# A two-helix minibinder on a sigma-70 family factor

A protein surface that mixes acidic and nonpolar groups poses a double problem: a partner has to cover the greasy patches without burying carboxylates or backbone groups unpaired. The site considered here, on a sigma-70 family RNA polymerase sigma factor from a Saprospiraceae bacterium, was such a surface. The binder was a 72-residue miniprotein. No assay stands behind this account; all structures and all effects on binding were predicted by a model.

Target sequence: MKPEELEALDLLRQEFKLEFAADPDLNQIIEQLADQVAYYLEHKPDLLFSYFYRMDIDEQDVAHVLNFPQEEPVNILLAKMIFYRQVARAQTKLHYRQSPIEWDFQDDPYSS

Starting binder: MSAEELAWILLARYHNMQYSVYKAEKALKESDEISEERKEEIRKFLEEIKEFLEKAHKFIMRFKEEIKRRAQ

Structure prediction before any mutation:
């Protein structure tokens, strides 16, 4: 997996109950996220929508997926939106670390 | 319970049912111990469920649209 995908997975394991073998592929990650989306849609939708908001996931995209016909299950589509949003956030952090211009200390990868 | 809340419940349940059918289809495709004749029988059964779910989705969306018009 790419570094940004590994970082996204690590963050998502803190937010969701994800259980993988030592070397999961992207399909396994997305399917486990889709299972979690199914749980939250049924039992805790407010927490799920709060999470979308905190992740800066476009509410119009979420509404479109929920309200219009799709070629894939909505749970899979929402899981992809969650995963790739985390990948994009991780990719932004990696980009700033490669820049020699002044760093934000909160993004320091060596903090312990 | 408000009509908007009911419409949300119906829509959320619809999506999870569609996801359950998706998982059933994947399990069927991955099975090696069922004859092709039995697999085709199960596939036809799952297709009947998918056709019903399409009708359910259309009903739910008409219900949501009616609620939206009444709120104007």
């Amino acid at each position: 997996m790419k570094p940004e995908e590994l970082e996204a997975l690590d963050l998502l394991r803190q937010e969701f109950k994800l259980e993988f073998a030592a070397d999961p592929d992207l399909n396994q990650i997305i399917e486990q996220l889709a299972d979690q989306v199914a749980y939250y849609l049924e039992h805790k939708p407010d927490l799920l929508f709060s999470y979308f908001y905190r992740m800066d996931i476009d509410e119009q995209d979420v509404a479109h997926v929920l309200n219009f016909p799709q070629e894939e299950p909505v749970n899979i589509l929402l899981a992809k939106m969650i995963f790739y949003r985390q990948v994009a956030r991780a990719q932004t952090k990696l980009h700033y670390r490669q820049s020699p211009i002044e760093w934000d200390f909160q993004d320091d990868p060596y903090s312990s | 319970m408000s009509a908007e809340e009911l419409a949300w419940i119906l829509l959320a349940r619809y999506h999870n049912m569609q996801y359950s059918v998706y998982k059933a289809e994947k399990a069927l495709k991955e099975s090696d111990e069922i004859s092709e004749e039995r697999k085709e029988e199960i596939r036809k059964f799952l297709e009947e469920i998918k056709e019903f779910l399409e009708k359910a989705h259309k009903f739910i969306m008409r219900f949501k649209e009616e609620i939206k018009r009444r709120a104007q």

The target presented an acidic helix bearing Glu31, Asp35 and Glu42, a nonpolar patch around Leu41, Pro45, Phe49 and Leu66, and a stretch running from Asn67 through a loop to Ile76. Helix 1 of the binder lay across these features, with Trp8 on the nonpolar patch, while helix 2 reached Asn67. Each mutant was made from, and compared with, the best design so far, called the working design.

## The middle of helix 1

Phenylalanine in place of the binder's Tyr19 left predicted binding about the same, and the swap was not kept. The tyrosine had packed against the target's Ala34, Asp35, Ala38, Pro73, Asn75 and Ile76, and had hydrogen-bonded to Asp35 and the Glu31 backbone. Phenylalanine gave up those bonds and the Ala38 contact but retained the other packing, while binder Trp8 gained a bond to the target's Leu41 backbone. The hydroxyl therefore seemed dispensable.

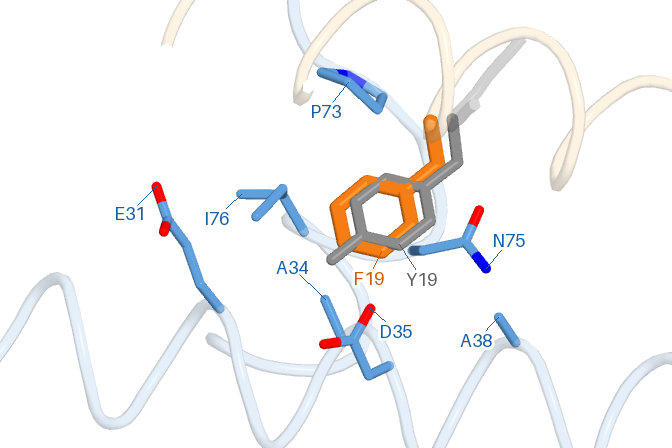
Phenylalanine (new side chain, orange) in place of Tyr19 (old side chain, gray), with target residues in blue, including Glu31, Asp35, Pro73 and Ile76. The close-ups each come from a single predicted structure, whose polar contacts are dashed; the discussion ignores those that don't recur across predictions.

Arginine in place of Tyr19 was strongly disfavored by the calculation. The model could no longer place the binder with confidence. Although the target's Glu31 and Asp35 might seem to invite a cation, a flexible, charged chain was probably a poor substitute for a flat ring among alanines, proline and isoleucine.

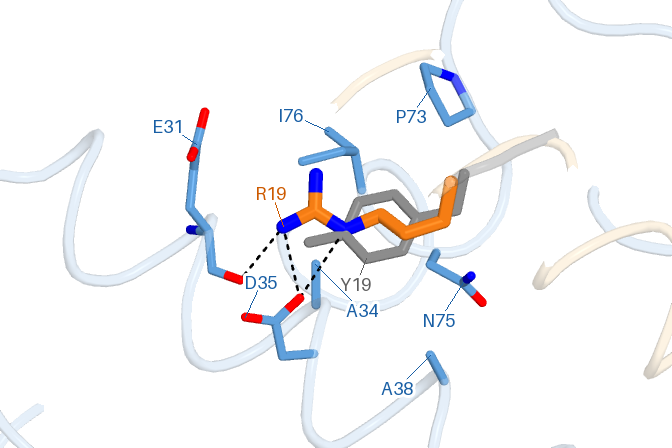
Arginine in place of Tyr19, with the target's Glu31, Ala34, Asp35 and Ile76.

A mutant with lysine in place of Arg13, serine in place of Tyr19 and leucine in place of Lys64 was predicted to bind far more weakly. No reliable pose emerged. Arg13 had formed a salt bridge with the target's Glu42, and Lys64 had only grazed Asn67. Serine was too small to fill the ring's space, a plausible cause, though the combination did not isolate it.

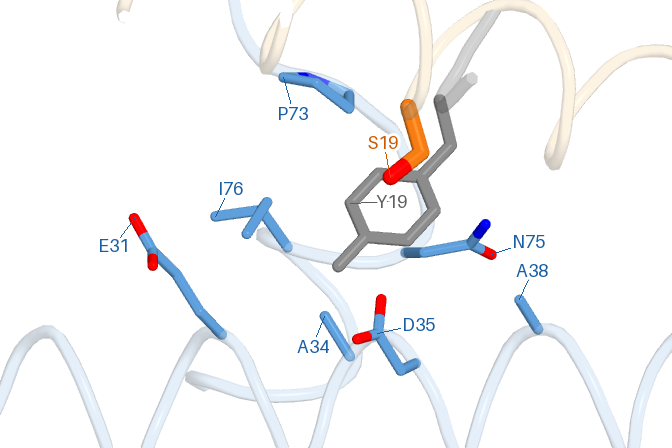
Serine in place of Tyr19, with the target's Ala34, Asp35, Pro73 and Ile76.

With methionine in place of Asn16, predicted binding weakened. The asparagine had rested on the target's Ala38 and hydrogen-bonded to both its backbone and Asn75; the mutant's position was uncertain. A short amide could link these separate parts of the target, which a nonpolar side chain presumably could not.

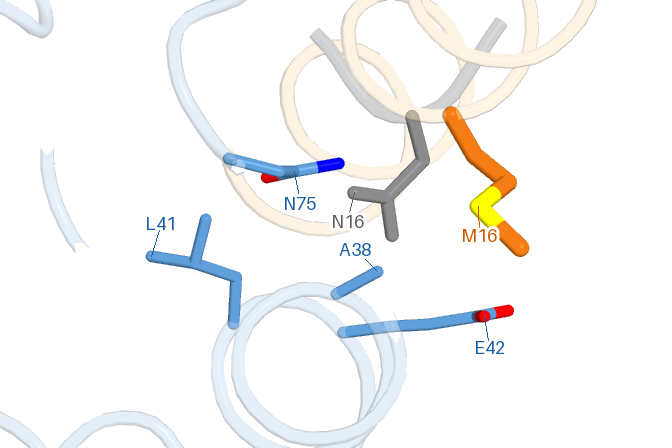
Methionine in place of Asn16, with the target's Ala38, Leu41, Glu42 and Asn75.

The calculation also disfavored arginine in place of Tyr22. This tyrosine had covered the target's Pro73 and Ile76, and the mutant had no well-defined binding mode. Aromatic faces stack well on proline, so the loss of that pairing was a likely explanation.

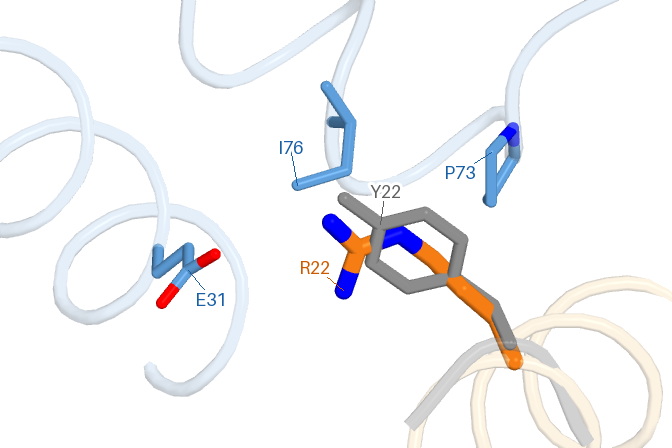
Arginine in place of Tyr22, with the target's Glu31, Pro73 and Ile76.

## Around the target's Asn67 and Pro73

Glutamine in place of Met61, on helix 2, made no appreciable difference to predicted binding and was set aside. Like methionine, it packed against the target's Asn67, and it added a hydrogen bond there. An exposed bond may have gained little because water could satisfy the same groups.

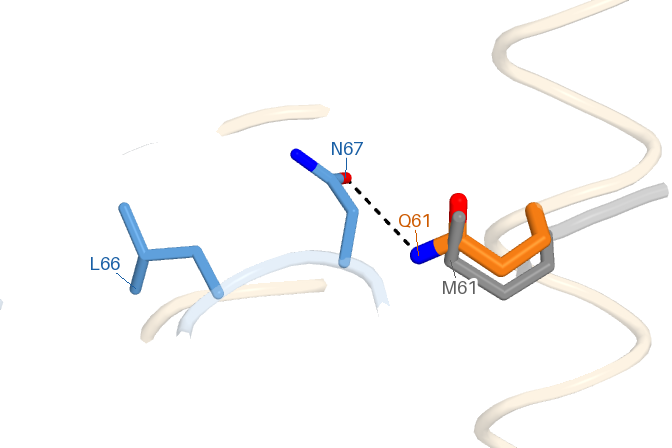
Glutamine in place of Met61, with the target's Leu66 and Asn67.

Asparagine in place of Gln18, on helix 1, was favored by the calculation, and this mutant became the working design. The glutamine had made no lasting contact with the target, and the shorter amide merely brushed its Pro73. So faint a contact did not explain the gain.

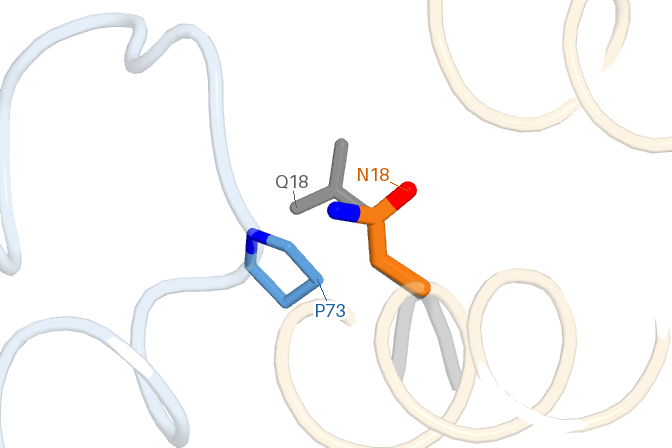
Asparagine in place of Gln18, with the target's Pro73.

A mutant combining valine in place of Asn16, isoleucine in place of Tyr19 and arginine in place of Lys64 was predicted to bind much more weakly. Valine lost the hydrogen bonds to the target's Ala38 and Asn75 and lay against Glu42 instead. Isoleucine reached only Ala38 and Asn75, abandoning the ring's broad footprint, while arginine gained a bond to Asn67. The helix 1 losses probably outweighed that bond, although their separate shares were unknown.

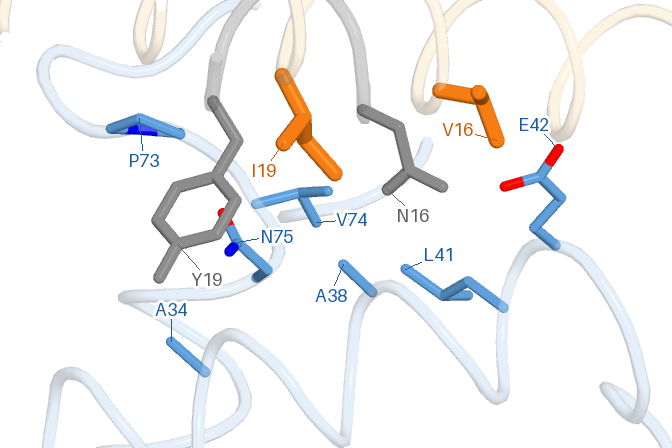
Isoleucine in place of Tyr19 and valine in place of Asn16, with the target's Ala38, Glu42, Pro73 and Asn75.

Valine in place of Leu11 was disfavored. In the working design, the leucine had lightly touched the target's Leu66 and Asn67; valine kept only a glancing contact with Leu66. The difference at the interface was small, and the lower helix propensity of a β-branched residue may also have mattered.

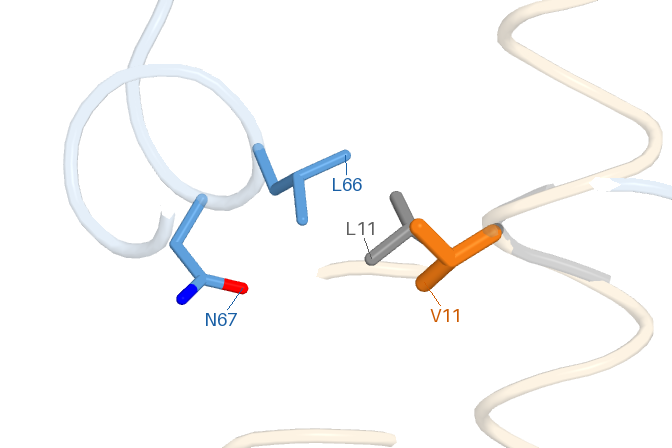
Valine in place of Leu11, with the target's Leu66 and Asn67.

Glutamate in place of Arg62 was essentially neutral in the calculation and was not carried forward. Neither side chain on this part of helix 2 engaged the target steadily, which was consistent with a charge reversal being tolerated.

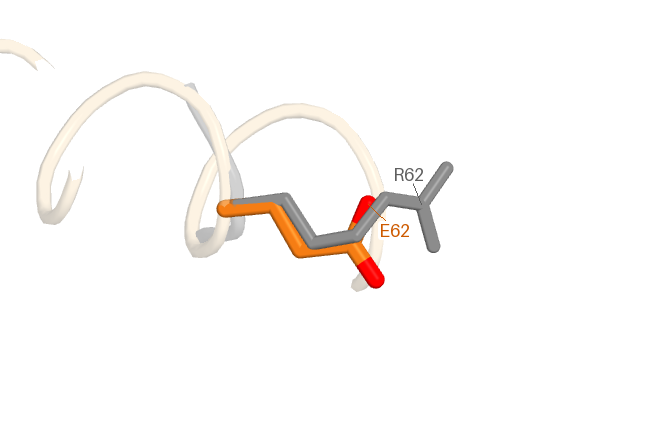
Glutamate in place of Arg62, with no target residue near enough to be drawn.

## The acidic helix and the neighboring loop

With lysine in place of Arg13 as its only swap, the binder was predicted to bind more tightly, and this became the working design. Lysine preserved both the packing and the salt bridge with the target's Glu42. Elsewhere, binder Trp8 gained a hydrogen bond to the Leu41 backbone and binder Asn16 gained one to Glu42, suggesting that helix 1 had settled slightly differently. The result made lysine an unlikely culprit in the earlier mutant that also contained Ser19.

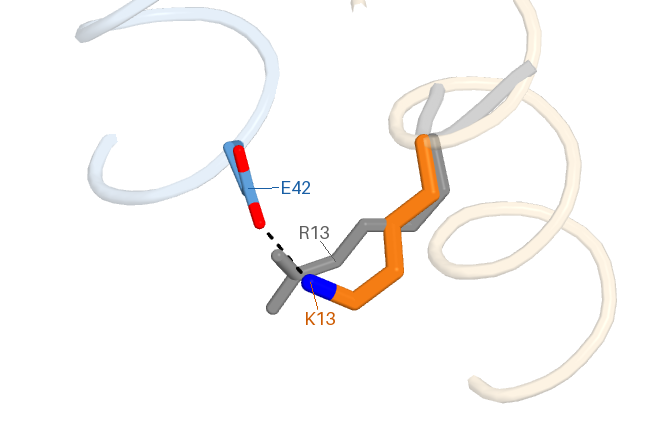
Lysine in place of Arg13, with the target's Glu42.

Glutamine in place of Lys13, tyrosine in place of Lys26 and phenylalanine in place of His57 were together favored by the calculation, and all three entered the working design. Gln13 exchanged the salt bridge to the target's Glu42 for a hydrogen bond. Tyr26 gave up the salt bridge to Glu31 and scarcely met that residue, and the bonds just gained by Trp8 and Asn16 disappeared.

On helix 2, however, His57 had only skimmed the target from Leu66 to Pro69, whereas Phe57 packed against Asn67, Phe68 and Pro69. This new packing was a plausible source of the gain, but no swap could be credited alone. The two salt bridges were evidently not essential in this combination.

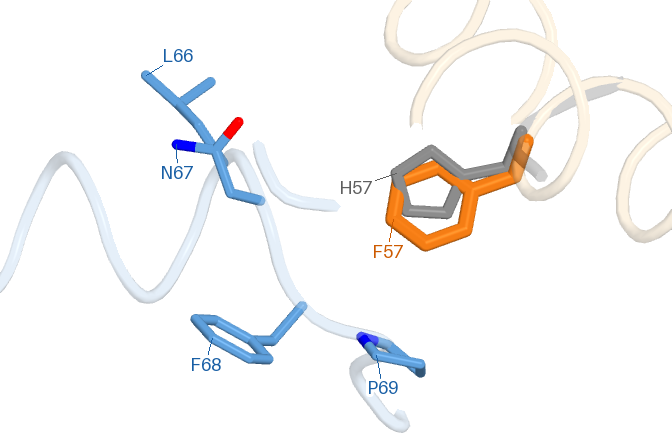
Phenylalanine in place of His57, with the target's Leu66, Asn67, Phe68 and Pro69.

Leucine in place of Lys64, now tested alone, weakened predicted binding. Both side chains made only marginal contact with the target's Asn67, so the contacts offered no clear reason. A polar chain may simply have suited this edge of the interface better.

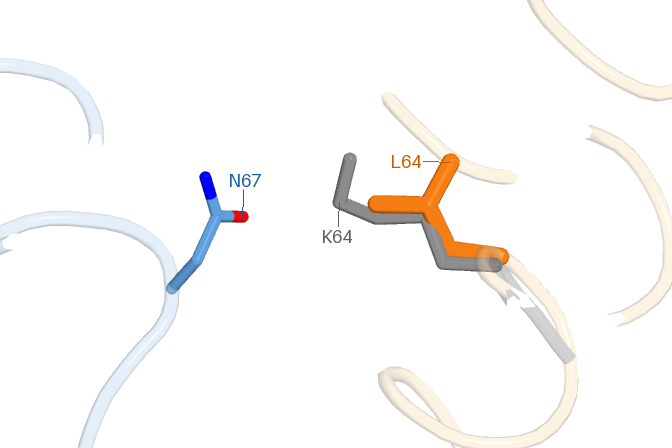
Leucine in place of Lys64, with the target's Asn67.

## Ring positions on the two helices

Proline in place of Tyr22 was heavily disfavored, and the model found no convincing arrangement for the complex. As with arginine, the aromatic cover for the target's Pro73 and Ile76 was removed. Proline also lacks the backbone NH needed within a helix, so distortion of helix 1 may have added to the penalty.

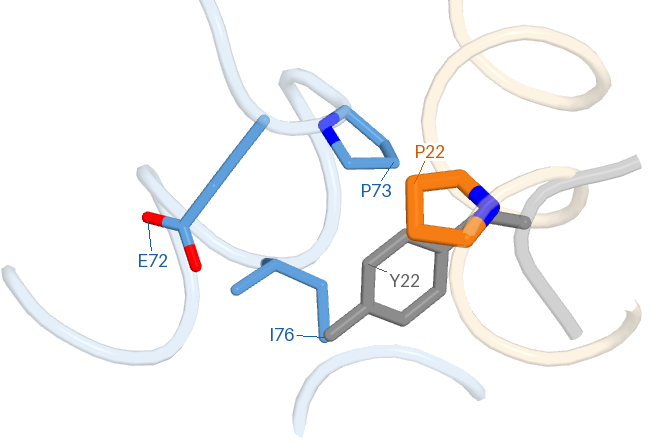
Proline in place of Tyr22, laid onto the earlier design's pose, with the target's Glu72, Pro73 and Ile76.

The mutant with methionine in place of Tyr19 was predicted to bind far more weakly. Its placement could not be established. Methionine was nonpolar and fairly long, yet among the replacements tried only phenylalanine had been tolerated. The space between the target's Ala34, Asp35, Pro73 and Ile76 thus appeared to call for the shape and rigidity of an aromatic ring.

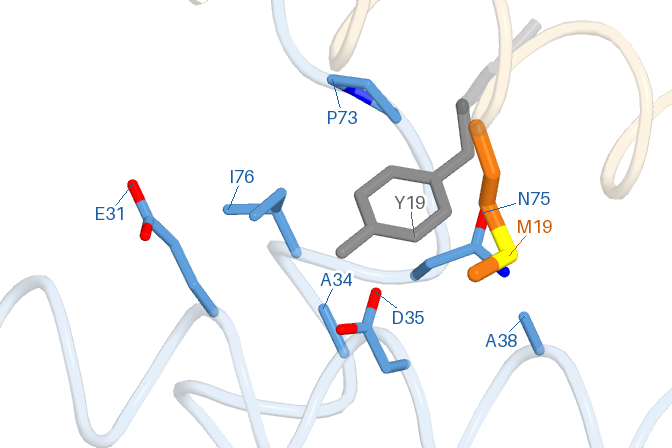
Methionine in place of Tyr19, laid onto the earlier design's pose, with the target's Ala34, Asp35, Pro73 and Ile76.

Leucine in place of Phe57 was strongly disfavored by the calculation. It still met the target's Pro69 but lost Asn67 and Phe68. The smaller, branched group apparently could not span the loop as the ring had, which supported the idea that Phe57 contributed to the earlier gain.

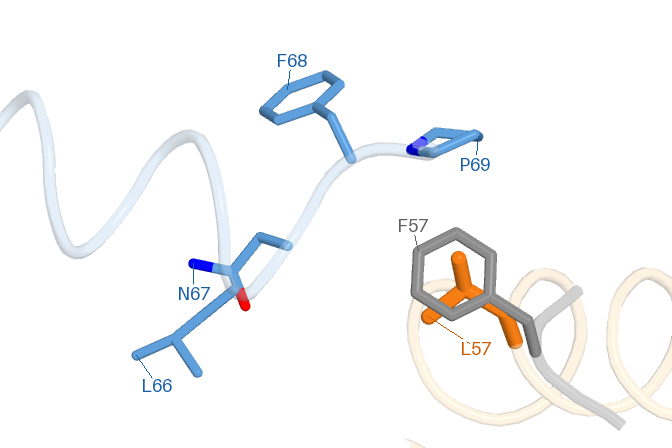
Leucine in place of Phe57, with the target's Asn67, Phe68 and Pro69.

Tyrosine in place of His15 greatly weakened predicted binding. The histidine had nestled against the target's Leu66 and Val74 while hydrogen-bonding to the Leu66 backbone; the mutant yielded no trustworthy pose. The larger ring probably could not fit that space or put a donor where the imidazole had one.

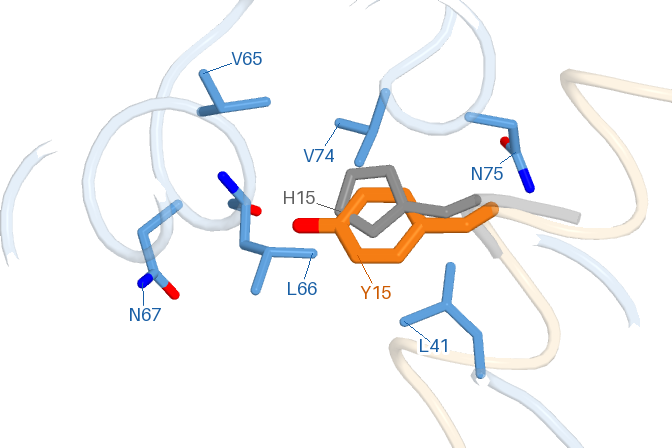
Tyrosine in place of His15, laid onto the earlier design's pose, with the target's Leu66, Asn67, Val74 and Asn75.

With tyrosine in place of Phe57, the binder was predicted to bind more weakly, though the loss was smaller than with leucine. Tyrosine formed a hydrogen bond to the target's Asn67 backbone and stayed on Pro69, but no longer packed against Asn67 or Phe68. Accommodating the hydroxyl may have shifted the ring, trading broad packing for a less useful bond.

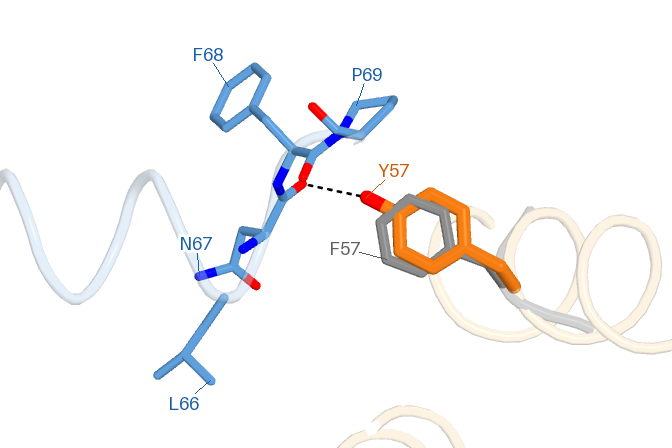
Tyrosine in place of Phe57, with the target's Asn67, Phe68 and Pro69.

Threonine in place of Tyr14 was favored by the calculation and was retained in the working design. Neither residue made persistent contact with the target, so the interface did not account for the result. An indirect effect on the binder's own packing was possible.

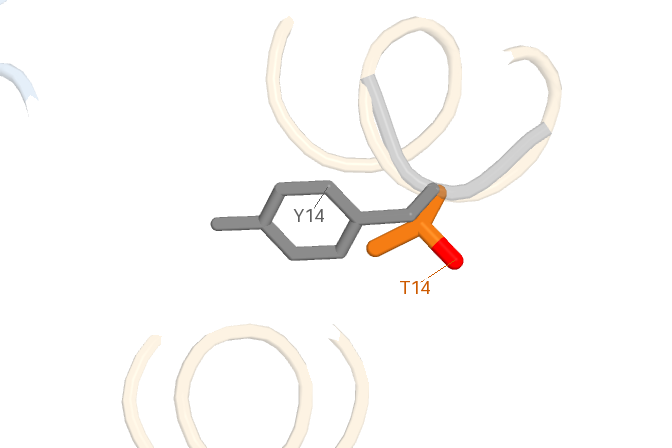
Threonine in place of Tyr14, with no target residue near enough to be drawn.

## The interface as a whole

The best design overall carried Gln13, Thr14, Asn18, Tyr26 and Phe57 as its differences from the start. It was predicted to bind far more tightly than the starting binder, and its interface was modelled with confidence.

Final binder: MSAEELAWILLAQTHNMNYSVYKAEYALKESDEISEERKEEIRKFLEEIKEFLEKAFKFIMRFKEEIKRRAQ

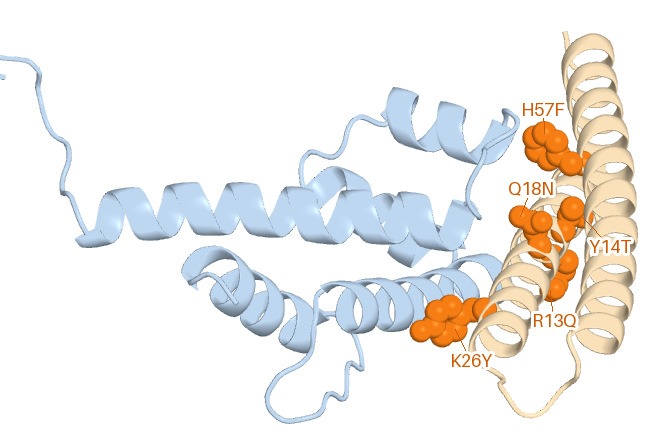
The final complex, with the target in pale blue, the binder in pale orange and side chains that differ from the start as orange spheres.

For this target, the predictions favored aromatic rings at three binder positions. These were tyrosine or phenylalanine at 19, between the acidic helix and Pro73; tyrosine at 22, over Pro73 and Ile76; and phenylalanine at 57, across Asn67, Phe68 and Pro69. They also favored keeping the compact hydrogen-bonding groups of His15, aimed at the target's Leu66 backbone, and Asn16, linking Ala38 with Asn75. Binder Trp8 on the nonpolar patch and the salt bridge from Lys23 to the target's Asp35 persisted, but neither was tested by a swap.

The binder's rim allowed more freedom. Position 13 accepted either a cation or an amide opposite the target's Glu42, and position 61 took methionine or glutamine. Leucine was preferred to valine at 11 and lysine to leucine at 64, while the smaller residues at 14 and 18 were favored for reasons the contacts left open. The predictions argued against replacing the three rings with nonaromatic side chains, enlarging His15, making position 16 nonpolar, putting proline in mid-helix, or giving up broad packing for an extra hydrogen bond.